Scientist: How does a small helical protein grip a site made mostly of loops, where arginines and lysines mingle with exposed backbone and a few hydrophobic side chains?

The target is a bacterial SGNH hydrolase-type esterase domain-containing protein: MTKKRILCYGDSNTWGCVPGTRFERFSEQIRFPKRLQELLGDDFEVIEEGLFSRTLASDYQRPNKEGRNGSTYLIPCLYSHDPLDMVVLMLGTPDLKHEFNNSPEDIGKQLEDYYAKIIPNTKSMVRDSCPELLIICPPIIDDTVTSKRYLGGTEKSKQLAEIYLKVAEANNCLFIDASKLEIGSDGVHMTEKSHAKLAEIITDKIKSNEK

The starting minibinder, our first template, is: MTEEEFRRLVERVLERINKENGGKVNPKEMMPVLKESLTPEDAKAIKEGGFTDEDIDEVVNDFYDP

Folding the sequences together gives this model.
């Protein structure tokens, strides 16, 4: 019996960080990749690859941020989990940090160049196929309550949904707009309610895309 | 007081505050809460070490960006 294999690739929101904490993690009953597994059932295997501070392609210049550039790990990750039927990608929030000086358009270009043009063209080592890509625009952040690292990030994050949709359309990727999902008290991390809702939206998208 | 000792001191205070508030603390409001939570001994050590409120704020920002 061959399961469909879904990789959730993302940042701390994919990891399941509880808002306002450093390293508390929502339980397997709450965080969206595990809820997705439950909703899809035994014909699917959902693989978690969330990492705190994971950027699309922005490089930190600070110590203790090794390995956080998502573009440098992507290919090894795809092959280590091969075969994959789909990658569910939610990245871009850490790229909003003031230190990176990214415009929303810079973020869109990173999404396209390192993910949308790469993942659907990365052939499995063991099958004659490539993974599908589902791009998720992350929730809008609230830089009035975040740390100063995200200064200016709210206005940038409001612009991402339109940009991410255009990238998805140009590259024949699936798309979910999660920009309006509720964030918690730290201005960055999704609430329990948002994790549940996102899992439902992803499930519906995957099932409607099945042929 | 070394920079490393300073950072560890501030991080310990932040962890205590976080735990006492059930892990639910508004990062923007942390600086005033942290300063009120310093013992007189710790506040004196920080000042004598030449560390400023701006130095404390940097540790706070890093704490919420793991």
């Amino acid at each position: 019996m061959t399961k469909k294999r879904i990789l959730c690739y993302g940042d701390s929101n994919t990891w399941g960080c509880v808002p306002g904490t450093r390293f508390e993690r929502f339980s397997e009953q709450i965080r969206f990749p595990k809820r997705l597994q439950e909703l899809l059932g035994d014909d699917f295997e959902v693989i978690e690859e969330g990492l705190f501070s994971r950027t699309l392609a922005s490089d930190y210049q600070r110590p203790n941020k090794e390995g956080r550039n998502g573009s440098t790990y992507l290919i090894p990750c795809l092959y280590s989990h091969d075969p994959l039927d789909m990658v569910v990608l939610m990245l871009g929030t850490p790229d909003l940090k003031h230190e990176f000086n990214n415009s929303p358009e810079d973020i869109g270009k990173q999404l396209e160049d390192y993910y949308a043009k790469i993942i659907p063209n990365t052939k499995s080592m063991v099958r004659d196929s490539c993974p599908e890509l589902l791009i998720i625009c992350p929730p809008i952040i609230d830089d009035t309550v975040t740390s100063k690292r995200y200064l200016g990030g709210t206005e940038k994050s409001k612009q991402l949904a339109e940009i991410y949709l255009k990238v998805a359309e140009a590259n024949n990727c699936l798309f979910i707009d999660a920009s309006k999902l509720e964030i918690g008290s730290d201005g960055v991390h999704m609430t329990e309610k948002s994790h549940a809702k996102l899992a439902e939206i992803i499930t519906d998208k995957i099932k409607s895309n099945e042929k | 007081m070394t920079e490393e000792e300073f950072r560890r001191l501030v991080e310990r205070v932040l962890e205590r505050i976080n735990k006492e508030n059930g892990g639910k603390v508004n990062p923007k409001e942390m600086m005033p809460v942290l300063k009120e939570s310093l013992t007189p001994e710790d506040a004196k050590a920080i000042k004598e070490g030449g560390f400023t409120d701006e130095d404390i704020d940097e540790v706070v920002n890093d704490f919420y960006d793991p």

Colleague: Every structure and change in binding we discuss is computed, and none is confirmed by measurement.

Scientist: Is binding predicted to survive Asn61Met/Tyr64Asp intact?

Colleague: Yes, intact. In the binder's fourth helix, Met61 trades a hydrogen bond to the backbone of target Lys148 for packing against Lys148 and Arg149, perhaps an even exchange. Neither residue at 64 makes steady contact. The template stays.

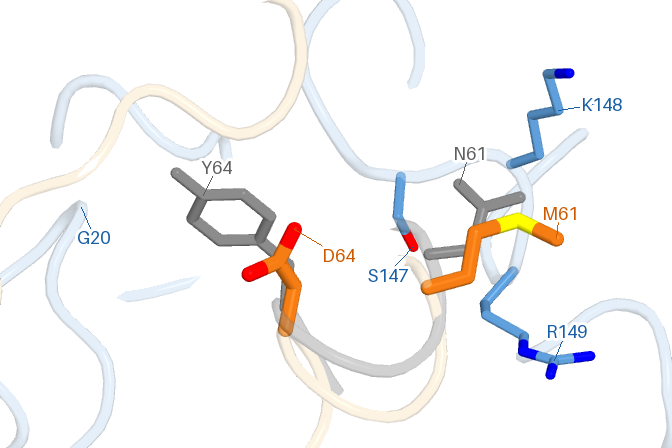
Asn61Met/Tyr64Asp near target Lys148 and Arg149, with old side chains gray, new ones orange and target residues blue. Dashes in these pictures mark polar contacts in a single prediction; some don't hold up in repeat predictions, and the text doesn't count them.

Scientist: Is Asn18Phe/Asp65Glu a stronger or weaker predicted binder than the template?

Colleague: Neither, about on par, so the template stands. In the binder's tail, Glu65 keeps the aspartate's salt bridges to target Arg62 and Lys97 and adds Arg149, so a longer acid seems tolerated. Phe18, in the first helix, gains contact with target Thr21.

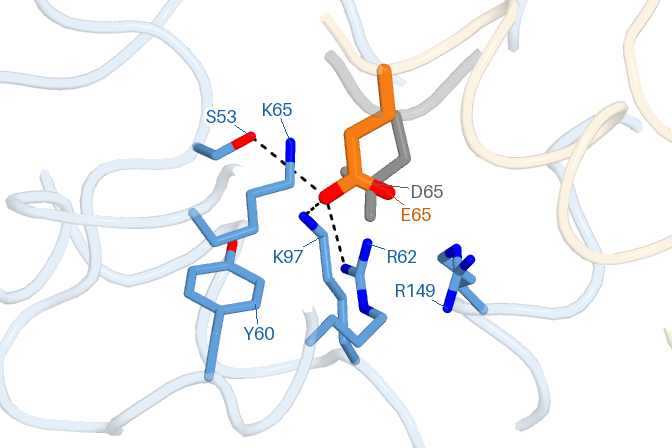
Asp65Glu beside target Arg62, Lys97 and Arg149.

Scientist: True or false: with Glu15Leu/Lys28Gly/Asn61Tyr, predicted binding falls below the template's.

Colleague: False; it holds about level, and nothing is adopted. In the second helix, Lys28 bonded to the backbone of target Thr144, whereas Gly28 bonds backbone to backbone with Val145. Tyr61 lies against target Ser147, Lys148 and Arg149, possibly compensating for the missing lysine. Leu15 makes no steady contact.

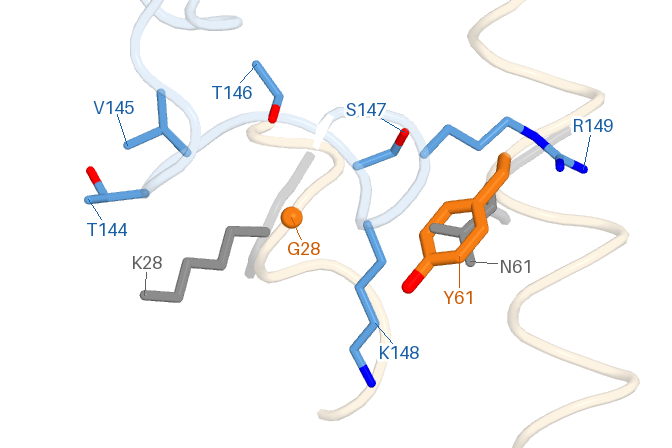
Asn61Tyr/Lys28Gly along target Thr144 to Arg149.

Scientist: Could you help me understand how Lys24Met/Val25Asn/Asp65Met affects recognition?

Colleague: Predicted recognition suffers, and the mutant has no reliable docked arrangement. Binder loop residues 24 and 25 only grazed target Gly20, so the likelier cause is removing Asp65's charge from between target Arg62 and Lys97.

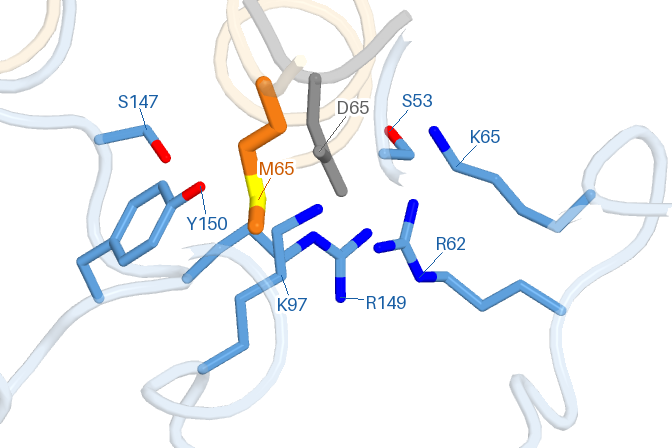
Asp65Met laid onto the earlier pose, near target Arg62, Lys65 and Lys97.

Scientist: Does modelled binding survive Phe63Leu/Pro66Lys?

Colleague: Yes, about unchanged, so we keep the template. Leu63 still rests on target Arg22 but loses a backbone hydrogen bond to it. Terminal Pro66 sat against target Phe23 and Phe52. Lys66 keeps Phe52, reaches Cys17 and His189, and finds new hydrogen bonds that may offset those lost.

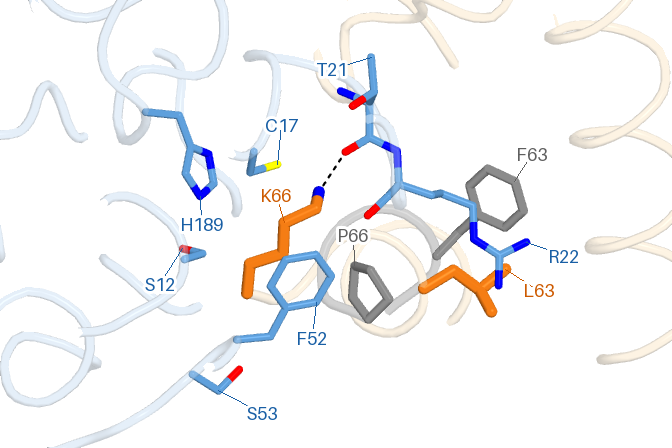
Pro66Lys/Phe63Leu near target Arg22, Phe52 and His189, with the old binder laid onto the new pose.

Scientist: Is Lys28Arg/Phe63Tyr stronger or weaker?

Colleague: Stronger in the prediction, and it becomes the template. Arg28 bonds to the backbone of target Asp143 and Thr146 and packs against Lys148 and Leu151. Its guanidinium can donate to several carbonyls at once, which plausibly suits this loop. Tyr63 keeps the phenylalanine's contacts, though its share cannot be separated.

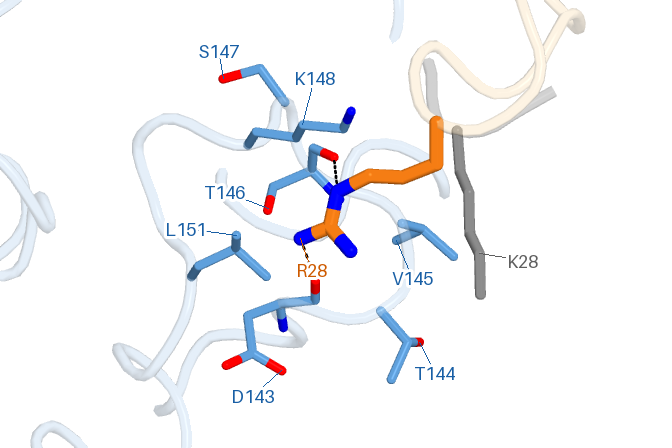
Lys28Arg beside target Asp143, Thr146 and Leu151.

Scientist: True or false: Asn26Thr/Val60Ile lowers predicted binding.

Colleague: False; it improves, and both mutations carry forward. Binder Asn26 only skimmed target Thr144 and Val145, while Thr26 settles against Val145, perhaps helped by its methyl group. Ile60, like the valine, makes no steady contact. Elsewhere, binder Glu11 gains a salt bridge to target Arg22.

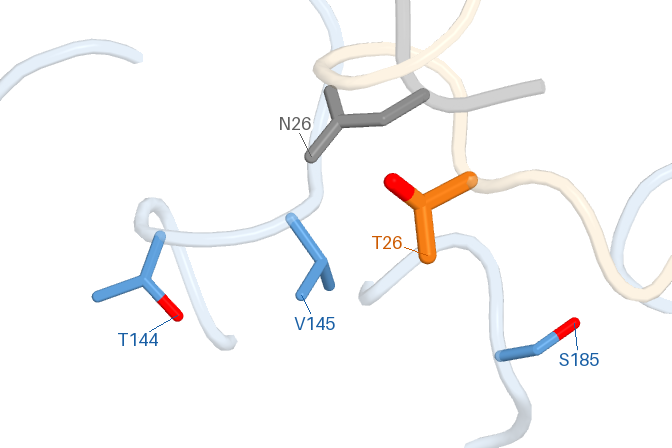
Asn26Thr near target Thr144 and Val145.

Scientist: What does Glu15Tyr/Asp57Ala/Pro66Tyr do to recognition?

Colleague: Predicted recognition suffers badly. Ala57 gives up the fourth helix's salt bridge to target Lys148. Tyr66 leaves target Phe23 for Asp186, Val188 and His189, while Tyr15 hardly reaches the target. The lost charge pair and the rearranged tail could both contribute.

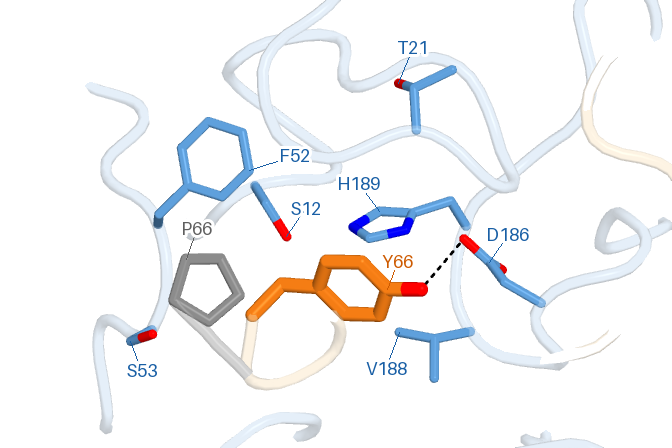
Pro66Tyr near target Phe52, Asp186 and His189, with the old binder laid onto the new pose.

Scientist: Does predicted binding come through Glu11Met/Arg28Glu intact?

Colleague: No, it weakens. Met11 loses the salt bridge to target Arg22. Glu28 merely brushes target Thr144, replacing a network of bonds from Asp143 to Ser147. A carboxylate cannot donate hydrogen bonds to carbonyls, which probably matters here.

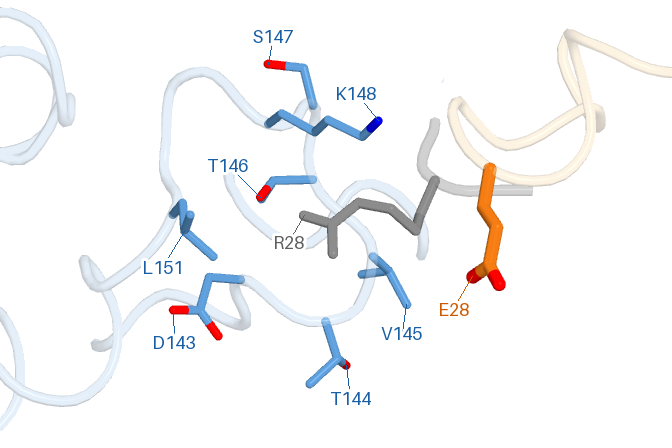
Arg28Glu facing target Asp143 to Lys148.

Scientist: Is Gly23His/Glu58Asp/Pro66Ile stronger or weaker than the template?

Colleague: Weaker, as modelled. The shorter Asp58 no longer pairs with target Arg149, and Ile66 loses backbone bonds to target Lys65 and Arg68. Binder His23 adds contacts with target Gly20 and Thr21, apparently too little to compensate.

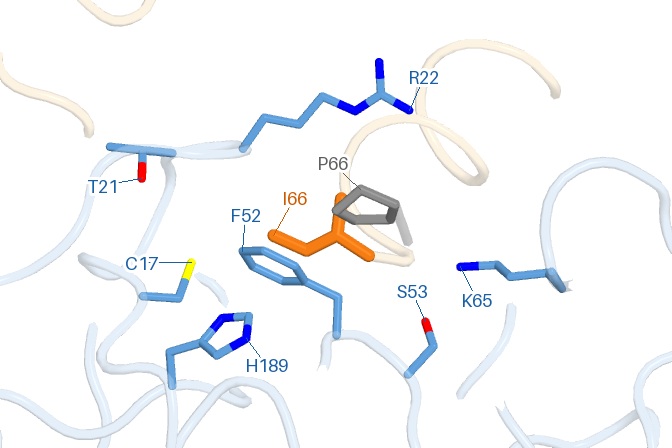
Pro66Ile near target Cys17, Phe52 and His189.

Scientist: True or false: with Arg28Gln/Tyr63Leu, expected binding drops.

Colleague: True, and steeply. Gln28 still bonds to the target loop's backbone, but loses Ser147 and the Thr146 side chain. Leu63 still lies against target Arg22. The drop exceeds what these contacts suggest, though arginine's reach and charge may be missed.

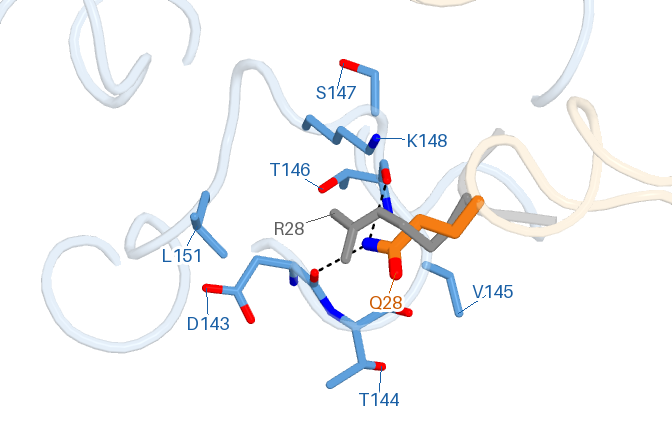
Arg28Gln beside target Asp143, Thr144 and Thr146.

Scientist: How does Arg28Phe/Asp65Leu affect recognition?

Colleague: It suffers severely in the prediction, with no dependable binding mode. Hydrophobic side chains replace both Arg28's hydrogen bond donors and Asp65's acid, which paired with target Arg62, Lys65, Lys97 and Arg149. Presumably neither can satisfy those polar partners.

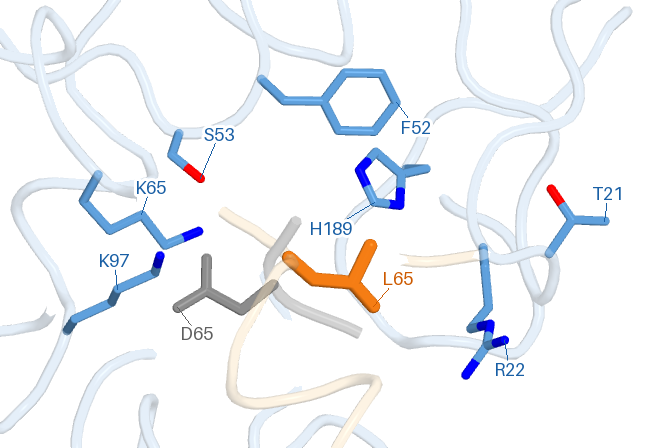
Asp65Leu with target Phe52, Lys65 and Lys97.

Scientist: Is binding expected to survive Phe6Leu/Glu11Phe/Asn61Asp?

Colleague: Yes, and it improves, giving a new template. Phe11 swaps the salt bridge with target Arg22 for packing, and binder Asp62 and Tyr63 gain backbone bonds to that arginine. Asp61 keeps the asparagine's contacts while bringing negative charge near target Lys148 and Arg149, plausibly a help. Leu6 has no steady partner on the target.

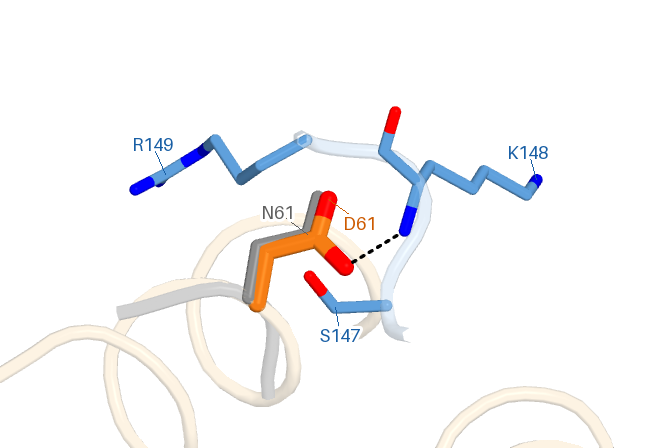
Asn61Asp beside target Ser147, Lys148 and Arg149.

Scientist: Is Arg28Tyr/Asp65Tyr/Pro66Tyr stronger or weaker?

Colleague: Predicted to be far weaker, and the binder shifts position. Tyr28 packs along the target loop without arginine's side-chain bonds, and Tyr65 trades all its salt bridges for contacts around target Ser147 and Asp186. Tyr66 largely keeps proline's contacts, so the other two are likelier causes.

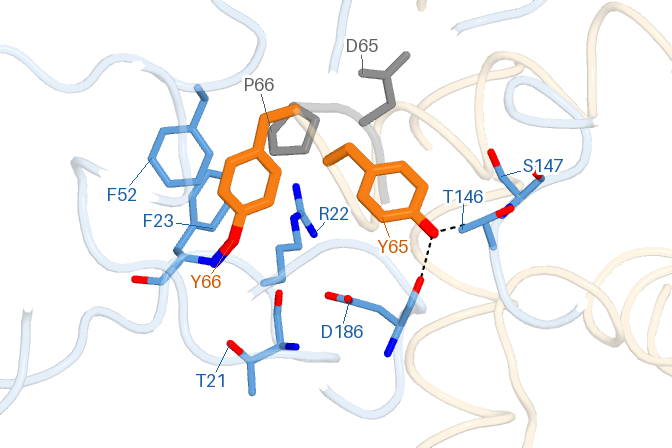
Asp65Tyr/Pro66Tyr near target Phe23, Phe52, Ser147 and Asp186.

Scientist: True or false: Leu14Val/Gly22Pro reduces modelled binding.

Colleague: False; it improves, and this mutant becomes the template. Neither binder position touches the target steadily, before or after, so the explanation is uncertain. Proline may stiffen the loop after the first helix. Elsewhere, binder Asp61 gains a salt bridge to target Lys148, and binder Tyr64 meets target Gly20.

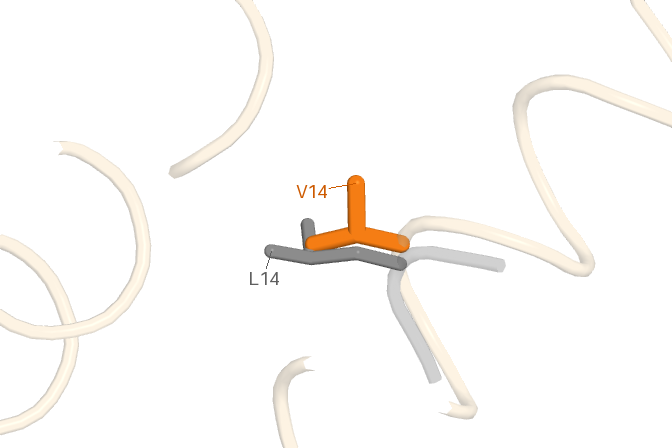
Leu14Val, with no target residue close enough to draw.

Scientist: What is the effect of Gly23His/Thr26Ser/Pro66Gly on recognition?

Colleague: It is predicted to suffer. Gly66 only grazes target Arg22, Phe23 and Phe52, where the proline ring nestled, and binder Asp65 loses its salt bridge to target Arg149. Positions 23 and 26 keep similar contacts, which points toward a loosened tail.

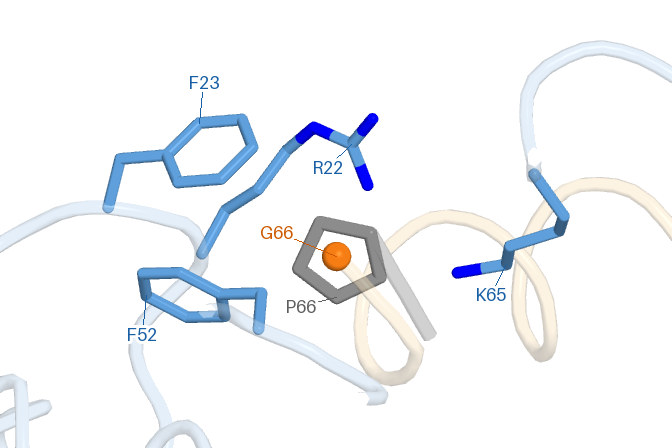
Pro66Gly near target Arg22, Phe23 and Phe52.

Scientist: Does predicted binding withstand Gly23Asn/Tyr63Leu?

Colleague: No, it weakens. Binder position 23 still just skims target Ser185, while Leu63 loses the backbone bond to target Arg22. A ring may suit that arginine better, but leucine was tolerated alongside Pro66Lys, so losing the loop glycine could matter too.

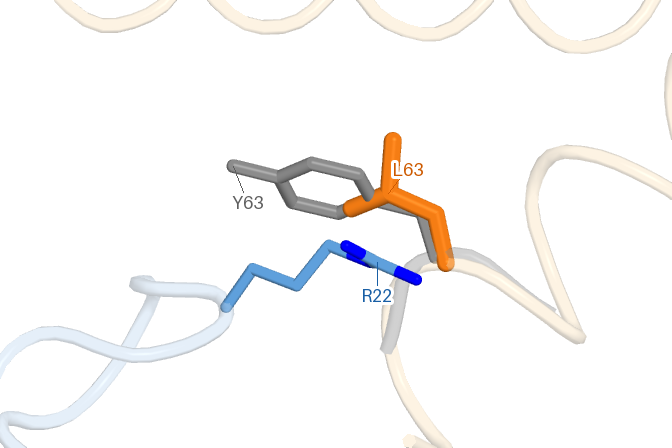
Tyr63Leu beside target Arg22.

Scientist: Is Asp61Thr/Tyr64Thr stronger or weaker?

Colleague: Weaker, by prediction. Thr61 keeps its packing but loses both the salt bridge and the hydrogen bond to target Lys148. The smaller Thr64 no longer reaches target Gly20. Either loss could account for it.

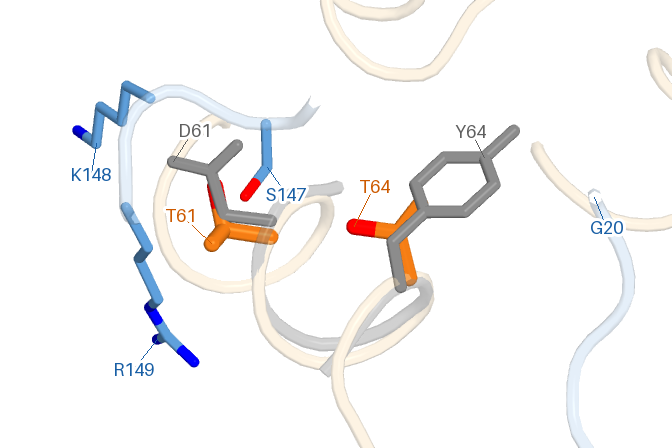
Asp61Thr/Tyr64Thr near target Gly20, Lys148 and Arg149.

Scientist: Which design comes out best overall?

Colleague: The template carrying Phe6Leu/Glu11Phe/Leu14Val/Gly22Pro/Asn26Thr/Lys28Arg/Val60Ile/Asn61Asp/Phe63Tyr. It is predicted to bind far better than the start, with a confidently modelled interface.

Its sequence is: MTEEELRRLVFRVVERINKENPGKVTPREMMPVLKESLTPEDAKAIKEGGFTDEDIDEVIDDYYDP

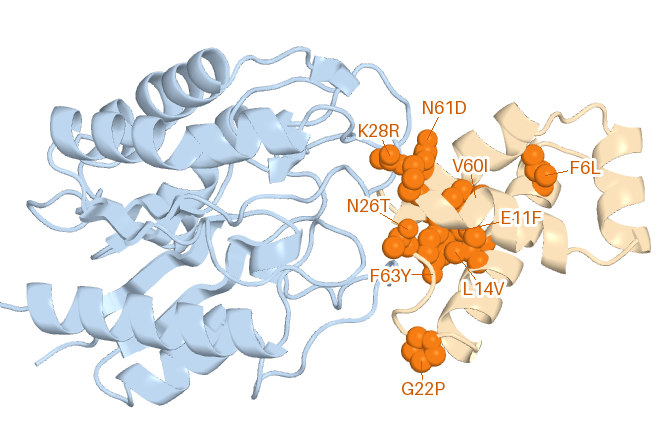
The final complex, with the target pale blue, the binder pale orange and side chains that differ from the start as orange spheres.

Scientist: So what does this target want from a binder?

Colleague: The predictions favor two polar anchors. One is arginine at binder position 28, donating hydrogen bonds to the target loop from Asp143 to Ser147, with Thr26 and Pro27 packed alongside. The other is an acid at binder position 65, among target Arg62, Lys65, Lys97 and Arg149, supported by binder Asp57, Glu58, Asp61 and Asp62 facing target Lys148 and Arg149.

They also favor aromatic rings at binder positions 11 and 63 against target Arg22, and Pro66 against target Phe23 and Phe52, although lysine there was tolerated in one mutant.

Avoid hydrophobic or aromatic replacements at 65, giving up Arg28, removing or shortening the fourth helix's acids, and tyrosine, isoleucine or glycine at 66. Because every mutant combines several mutations, these preferences remain inferences.